Fitting a nanobody to an ArnR1-like winged helix-turn-helix protein

The chemical problem at this site is how to cover a mostly helical surface where tryptophan, phenylalanine, tyrosine and leucine side chains lie among polar ones. Burying nonpolar groups is generally favorable, but the binder has to match their shape without crowding them or stranding polar groups away from water. The target is an ArnR1-like winged helix-turn-helix domain-containing protein from Nitrososphaerota, possibly a single domain of it, and the binder is a nanobody (VHH).

Target sequence: MFEPSGAIERSVMGWGNRGWVEIIEFILETCIQGALKTHIMYKCNLNSKQITQYVDFLIGCKLLDGKPESRRSKRHIYKTTELGKRYISAYKQLYDIFN

Starting nanobody: QVQLVESGGGVVQPGRSLRLSCAASGFTLIFFMMGWYRQAPGKQRELVASIIVLVGIPQYADSVKGRFTISRDNSKNTMYLQMNSLKPEDTAVYYCAKITDPLSLNTADVWGQGTQVTVSS

Predicted complex (target, then binder):
């Protein structure tokens, strides 16, 4: 479920297929101060499989960083990188142009 | 009327460079992930490089890291692949593609016609 608040201009300049771009922005904003996987799932309304796939992709692109919550924990804290913050900024600038 | 058109292929000697272009029409590149794929004779098509166009963040196959550079020019709605230090094993038809889901890089929905790159002595 991909429900950003500004999802009204779907067909302008090929905008209609941008759902994953918005999902990525939501995940990166959620993780600015660090977030657990379950917090991301709740905030972004995504299931466990979806979040795992997006998080792995974002870490591979260096937009997100993951560290164990503690030395013995299997849970990770995911934090948006400086490059990830640039993604957020670029997305918001583009969104403002079309809204 | 969504279309991708590759250009810039050719025959070159090992160690030389080529620059491929992918001109897009009917959609705006900046909203998508784009990729360069290649297919050598008798082999399956493989992803060579991809780019998150919005922010210009690239990813590369290990076989081309350090030699190939993907880039874009948003004003021309065009993506590029700079191929340096070319080797005979880079010989293939090169395709650009619009990737619809970054989680499934085999889900490209728009493909160009391909441009031949041949590296031979």
């Amino acid at each position: 479920m991909f429900e950003p608040s500004g999802a009204i201009e779907r067909s302008v300049m090929g905008w209609g297929n941008r759902g994953w771009v918005e999902i990525i922005e939501f995940i990166l904003e959620t993780c600015i101060q660090g977030a657990l996987k379950t917090h991301i799932m709740y905030k972004c309304n995504l299931n466990s499989k979806q979040i795992t796939q997006y998080v792995d992709f974002l870490i591979g692109c260096k937009l997100l960083d993951g560290k164990p919550e503690s030395r013995r924990s299997k849970r990770h804290i995911y934090k948006t990188t400086e490059l990830g913050k640039r993604y957020i900024s670029a997305y918001k600038q583009l969104y403002d142009i079309f809204n | 009327q969504v279309q991708l058109v590759e250009s810039g292929g050719g025959v070159v000697q090992p160690g030389r460079s080529l620059r491929l272009s992918c001109a897009a029409s009917g959609f705006t590149l900046i909203f998508f992930m784009m990729g360069w794929y290649r297919q050598a004779p008798g082999k399956q098509r493989e992803l060579v490089a991809s780019i998150i166009v919005l922010v210009g963040i690239p990813q590369y196959a290990d076989s081309v890291k350090g030699r190939f550079t993907i880039s874009r020019d948003n004003s021309k709605n065009t993506m590029y692949l700079q191929m340096n230090s070319l080797k005979p094993e880079d010989t293939a038809v090169y395709y650009c593609a619009k990737i619809t889901d970054p989680l499934s890089l085999n889900t490209a929905d728009v493909w160009g016609q391909g441009t031949q790159v041949t590296v031979s002595s």

Every structure and every effect on binding here is a computed prediction, with nothing measured. Numbering runs sequentially along each chain, without an antibody numbering scheme.

In the starting model, CDR1 places I30 and F31 against target L94, and M33 against target W20 and F57. CDR2 covers a patch that includes target F57, C61, L83 and Y87. From CDR3, P102 meets target W20 and F57, while L103 meets target Q53, Y54 and F57. Each round is compared with the baseline, meaning the best design up to that point.

1. F31->W in CDR1 together with V55->Y in CDR2 is predicted to impair binding. In the baseline, binder F31 rests on target L94 and F98, and binder V55 on target Y87. The variant has no reliable modelled position, so its contacts cannot be read. Both substitutions add bulk, which makes crowding plausible, but either could be responsible.

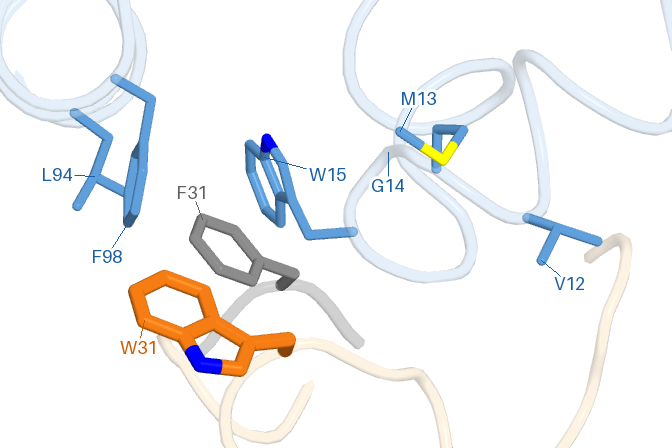
F31->W near target W15, L94 and F98, with the old side chain in gray, the new one in orange and target residues in blue. The close-ups each come from a single predicted structure, whose polar contacts are dashed; the text follows the consensus of the predictions, so the two can differ.

2. L54->G in CDR2 is disfavored by the calculation. Binder L54 lies against target Y87, A90, Y91 and L94, along one face of a helix. The glycine variant cannot be placed with confidence. Removing the side chain probably uncovers this nonpolar patch and may also loosen the loop.

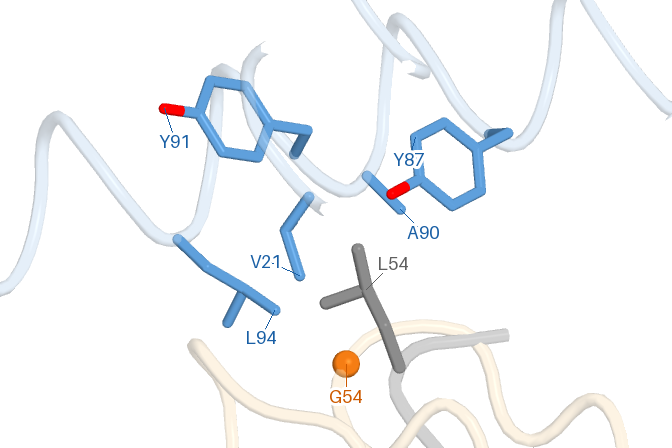
L54->G beside target Y87, A90, Y91 and L94.

3. Combining L54->G with L103->F in CDR3 gives what is expected to be a weaker binder. The leucine facing target Y87 and Y91 is again missing, and a rigid ring replaces the one on target Q53, Y54 and F57. No dependable arrangement emerges. The glycine alone is already disfavored, so this round says little about the phenylalanine.

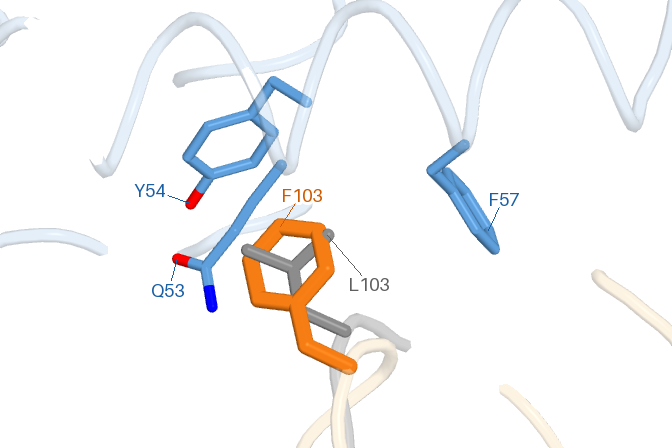
L103->F with target Q53, Y54 and F57.

4. F31->L with L54->V is predicted to impair binding. Both side chains stay hydrophobic but shrink, and both originally touch target L94. The new contacts are uncertain. Valine may be too short to reach across target Y87, A90 and Y91, though its effect cannot be separated from its partner's. The starting design remains the baseline.

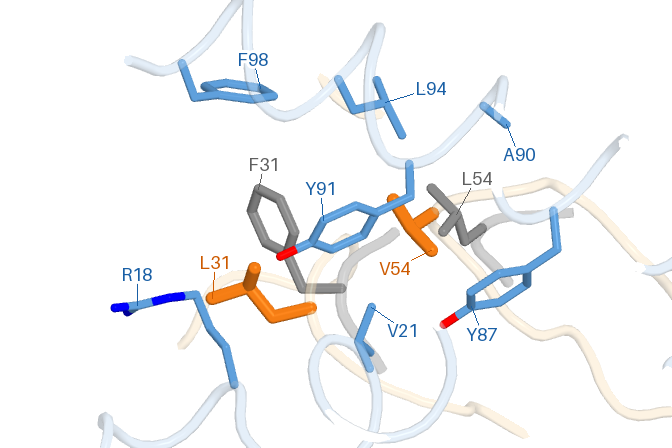
L54->V and F31->L among target Y87, Y91, L94 and F98.

5. F31->D with I57->V in CDR2 is favored by the calculation, and both enter the baseline. Where binder F31 lay against target L94 and F98, aspartate only grazes target V21 and L94. The shorter side chain at binder position 57 keeps target L83 and exchanges target L63 for C61. Valine may fit this spot more comfortably, and aspartate may suit a partly solvated edge, but neither can be credited alone.

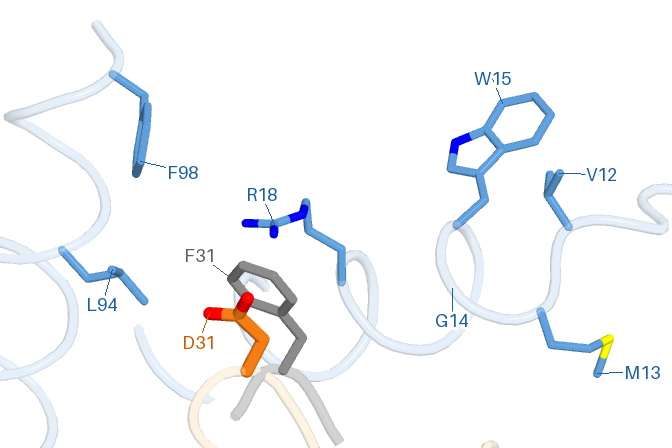
F31->D near target W15, R18, L94 and F98.

6. T100->Q in CDR3 leaves predicted binding about the same, so threonine stays. Both residues make a backbone hydrogen bond to target W20. A main-chain interaction can survive a change of side chain, which probably explains the indifference.

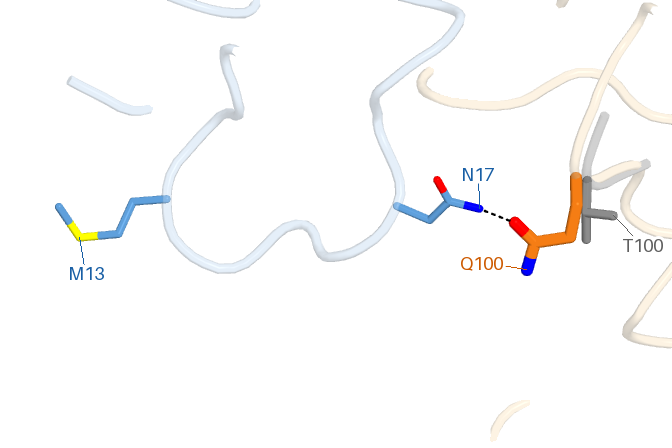
T100->Q beside target M13 and N17.

7. With Q59->Y in CDR2, the nanobody is expected to be a weaker binder. Binder Q59 sits against target C61, whereas the tyrosine variant has no trustworthy placement. A flexible glutamine may fit where a broad, rigid ring cannot.

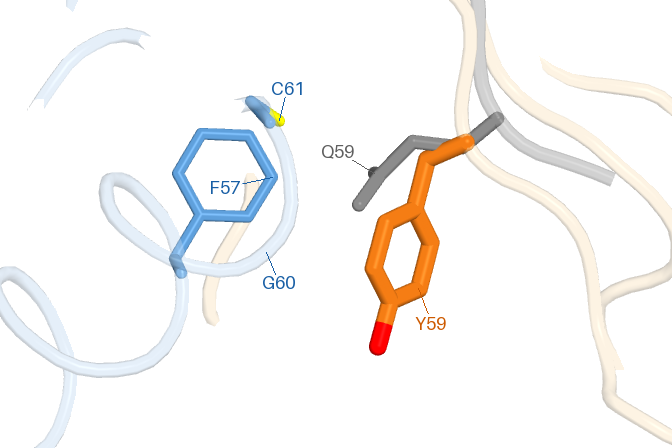
Q59->Y with target F57, G60 and C61.

8. T100->A makes essentially no difference to the calculation and is not kept. The backbone hydrogen bond to target W20 gives way to a faint contact, and binder V57 loses touch with target C61. Taken with round 6, this suggests that neither the threonine side chain nor that hydrogen bond contributes much here.

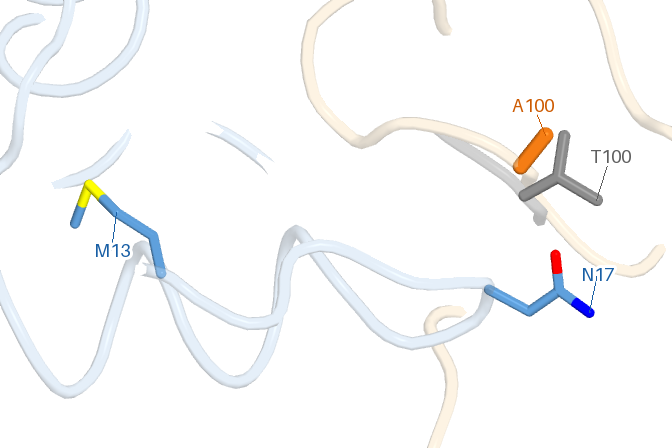
T100->A beside target M13 and N17.

9. F32->N in CDR1 is predicted to improve binding greatly and joins the baseline. The phenylalanine leans on target N17, while asparagine only brushes target N17 and W20. Elsewhere, binder L54 recovers the contact with target L94 seen in the starting model. The local contacts hardly explain so large a gain. Possibly a smaller, polar residue lets the neighboring loops settle better.

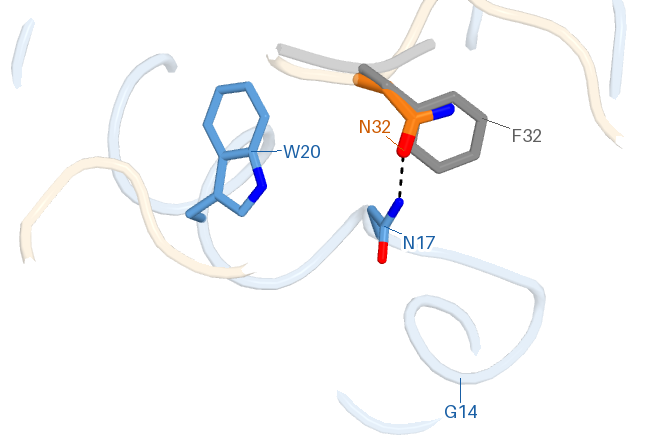
F32->N near target G14, N17 and W20.

10. The calculation favors M33->L in CDR1, which is carried forward. Leucine touches the same target residues as methionine, W20 and F57, and binder D101 now also lies against target W20. Leucine is branched and has fewer rotatable bonds, so it may fill the space by these rings at a lower cost in flexibility.

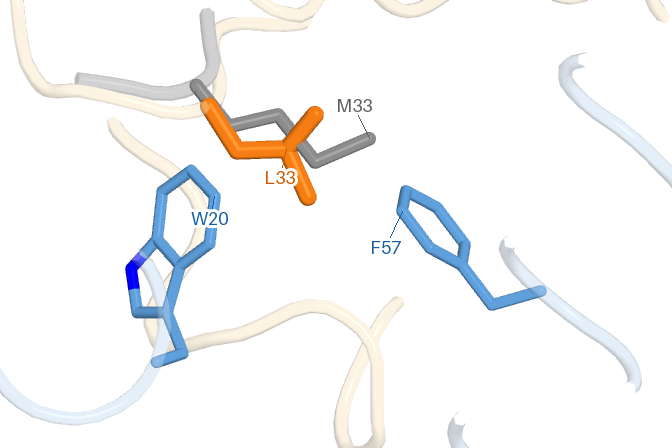
M33->L against target W20 and F57.

11. P102->W in CDR3 is predicted to impair binding. Tryptophan keeps proline's contacts with target W20 and F57 and adds target V21 and I24. Binder T100 gains a backbone hydrogen bond to target W20, and binder L103 picks up target W20 and F57, but binder L33 loses target W20. The large ring may displace that leucine, or the loop may miss proline's rigidity. Additional contacts need not mean a better fit.

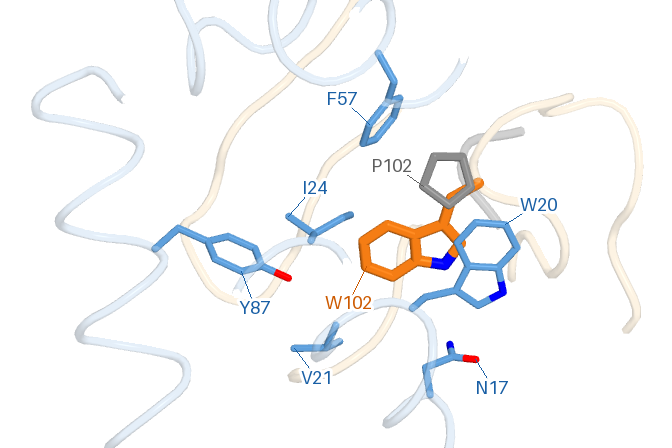
P102->W among target W20, V21, I24 and F57.

12. I52->F in CDR2 is strongly disfavored by the calculation. Binder I52 nestles against target F57, C61 and Y87, in the middle of the site, and the variant cannot be positioned reliably. Both residues are hydrophobic, so the likely problem is shape, with too little room for a phenyl ring.

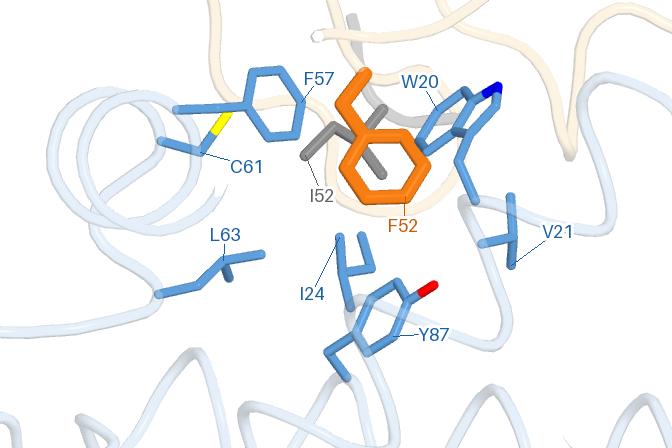
I52->F surrounded by target W20, F57, C61 and Y87.

13. G56->N plus V57->I, both in CDR2, is expected to give a weaker binder. Binder position 56 makes no lasting target contact in either form. Restoring isoleucine at 57 trades target C61 and L83 for L63. This agrees with round 5 in pointing toward valine, but the loss of glycine could also strain the loop.

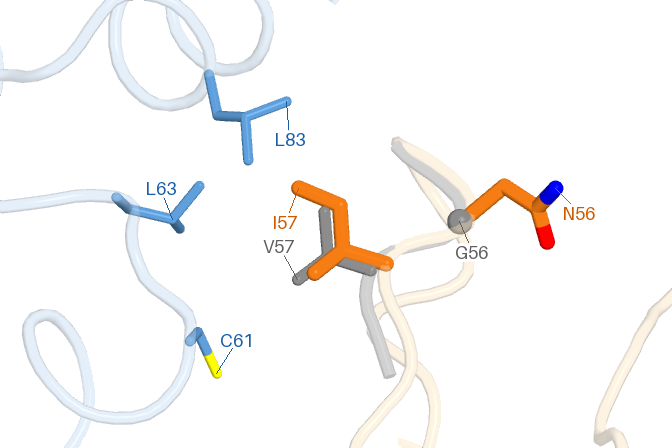
V57->I and G56->N near target C61, L63 and L83.

14. N32->F, which reverses round 9, is predicted to impair binding severely. Either residue only skims target W20, so the visible changes lie elsewhere. Binder D31 gains target Y95, while binder L33 loses target F57 and binder D101 loses target W20. This supports the idea that position 32 acts indirectly, through how the surrounding residues sit.

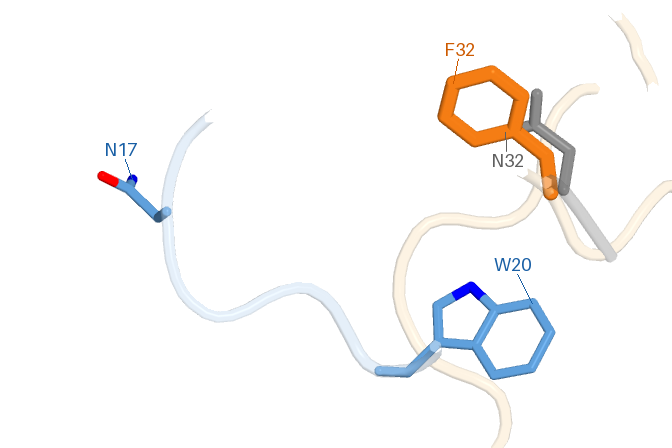
N32->F beside target N17 and W20.

15. Q59->Y, now on the baseline carrying N32 and L33, is expected to make a much weaker binder. Glutamine lies against target G60 and C61, but tyrosine holds no consistent contact, and binder L33 comes away from target F57. Since target G60 has no side chain, the binder approaches the helix backbone here, where a ring may be hard to accommodate.

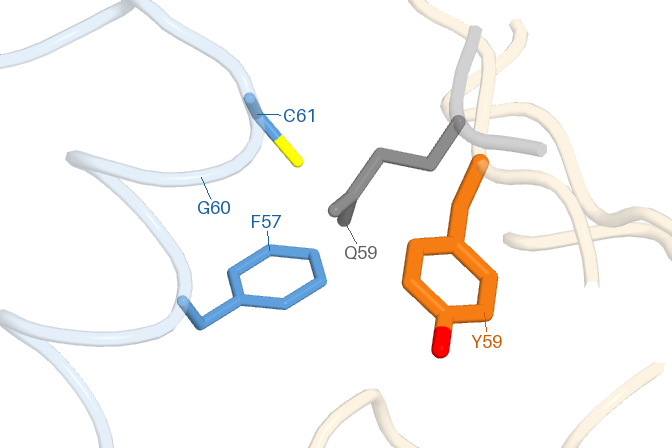
Q59->Y near target F57, G60 and C61.

16. Pairing L29->I in CDR1 with Q59->Y is heavily disfavored by the calculation. Neither residue at binder position 29 engages the target steadily. Tyrosine again gives up target G60 and C61, and binder L33 again loses target F57. The tyrosine is probably enough to explain the result, and the isoleucine offers no evident rescue.

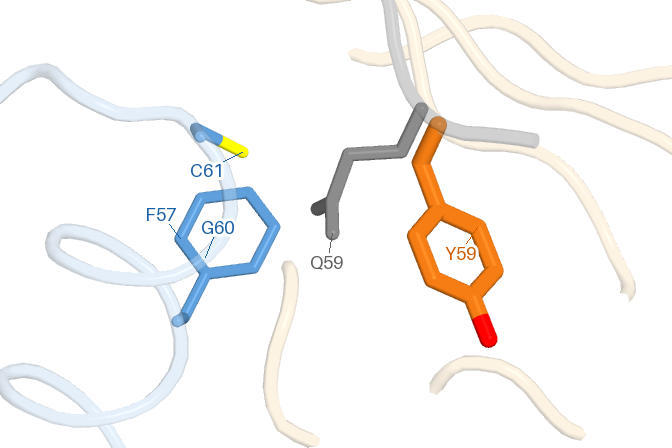
Q59->Y in the paired variant, with target F57, G60 and C61.

17. P102->N is predicted to impair binding sharply. Proline's ring lies against target W20 and F57, while asparagine leaves both and makes only glancing contact with target Q53 and Y54. Proline generally sits well on aromatic faces and also restrains the backbone. A flexible, polar replacement likely forfeits both benefits, whereas the tryptophan of round 11 at least keeps nonpolar contact.

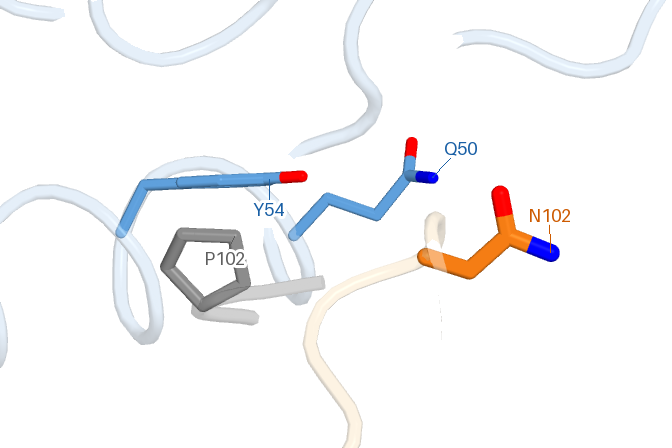
P102->N near target Q50 and Y54, with the old binder superimposed on the new pose.

18. L103->F on its own is disfavored by the calculation. Phenylalanine retains leucine's contacts with target Q53 and Y54 and extends to target F57. Meanwhile, binder L33 loses target F57 and binder D101 loses target W20. As in round 11, a larger CDR3 residue appears to gain contact at its neighbors' expense.

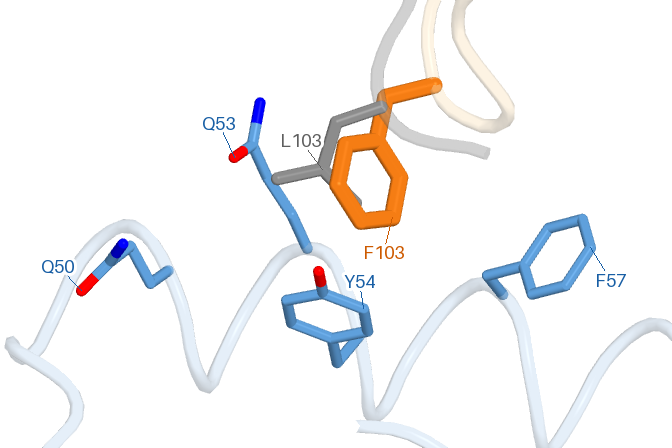
L103->F beside target Q50, Q53, Y54 and F57.

19. V55->Q is expected to yield a far weaker binder, so the baseline stands. Binder V55 rests on target Y87, and the glutamine variant's placement is too uncertain to interpret. A longer side chain ending in an amide probably covers that ring less well and is harder to take out of water.

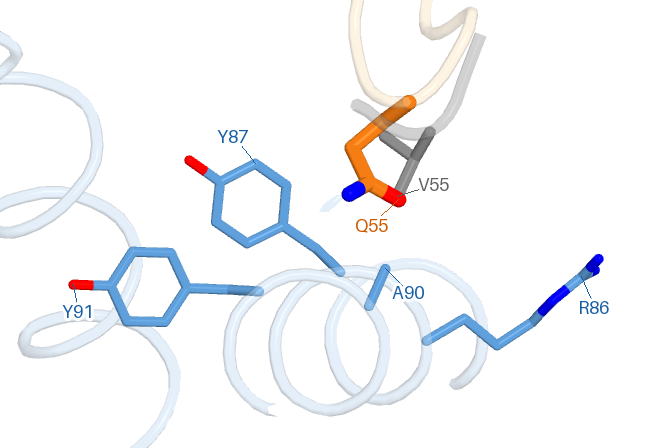
V55->Q near target R86, Y87, A90 and Y91.

The best design overall is the baseline set in round 10, carrying F31->D, F32->N, M33->L and I57->V. It is predicted to bind far better than the start, and its interface is modelled with confidence.

Final nanobody: QVQLVESGGGVVQPGRSLRLSCAASGFTLIDNLMGWYRQAPGKQRELVASIIVLVGVPQYADSVKGRFTISRDNSKNTMYLQMNSLKPEDTAVYYCAKITDPLSLNTADVWGQGTQVTVSS

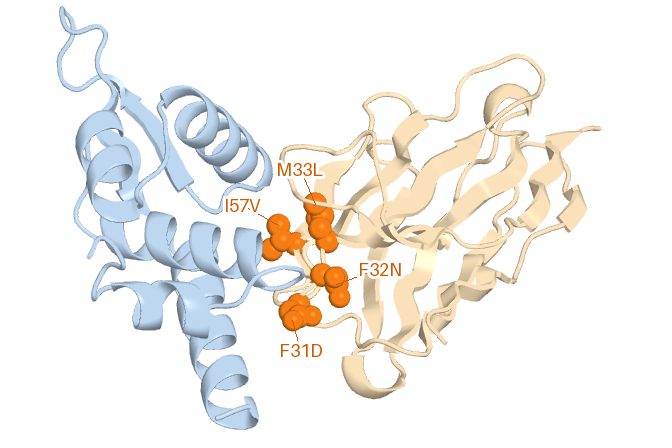
The whole final complex, with the target in pale blue, the binder in pale orange and the side chains that differ from the start as orange spheres.

For this target, the predictions favor compact nonpolar side chains against its aromatic rings. Binder L33 and P102 share target W20 and F57, with binder D101 also touching target W20. Binder I52 sits by target F57, C61 and Y87, binder L54 spans the target helix from Y87 to L94, and binder V55 adds cover on target Y87. At binder position 103, leucine is preferred to phenylalanine against target Q53 and Y54.

Around that core, the predictions favor a small polar asparagine at binder position 32, and glutamine at 59 against target G60 and C61. Binder D31 and V57 are favored as a pair, with D31 joining binder I30 on target L94 in the final model. Binder position 100 tolerates both glutamine and alanine.

The main thing the predictions advise against is answering this aromatic surface with more aromatic bulk, which is disfavored individually at binder positions 32, 52, 59, 102 and 103. They also argue against removing the side chain of binder L54 or putting polar amides at binder positions 55 and 102. Be wary of any new contact that comes with pulling binder L33 away from target W20 or F57.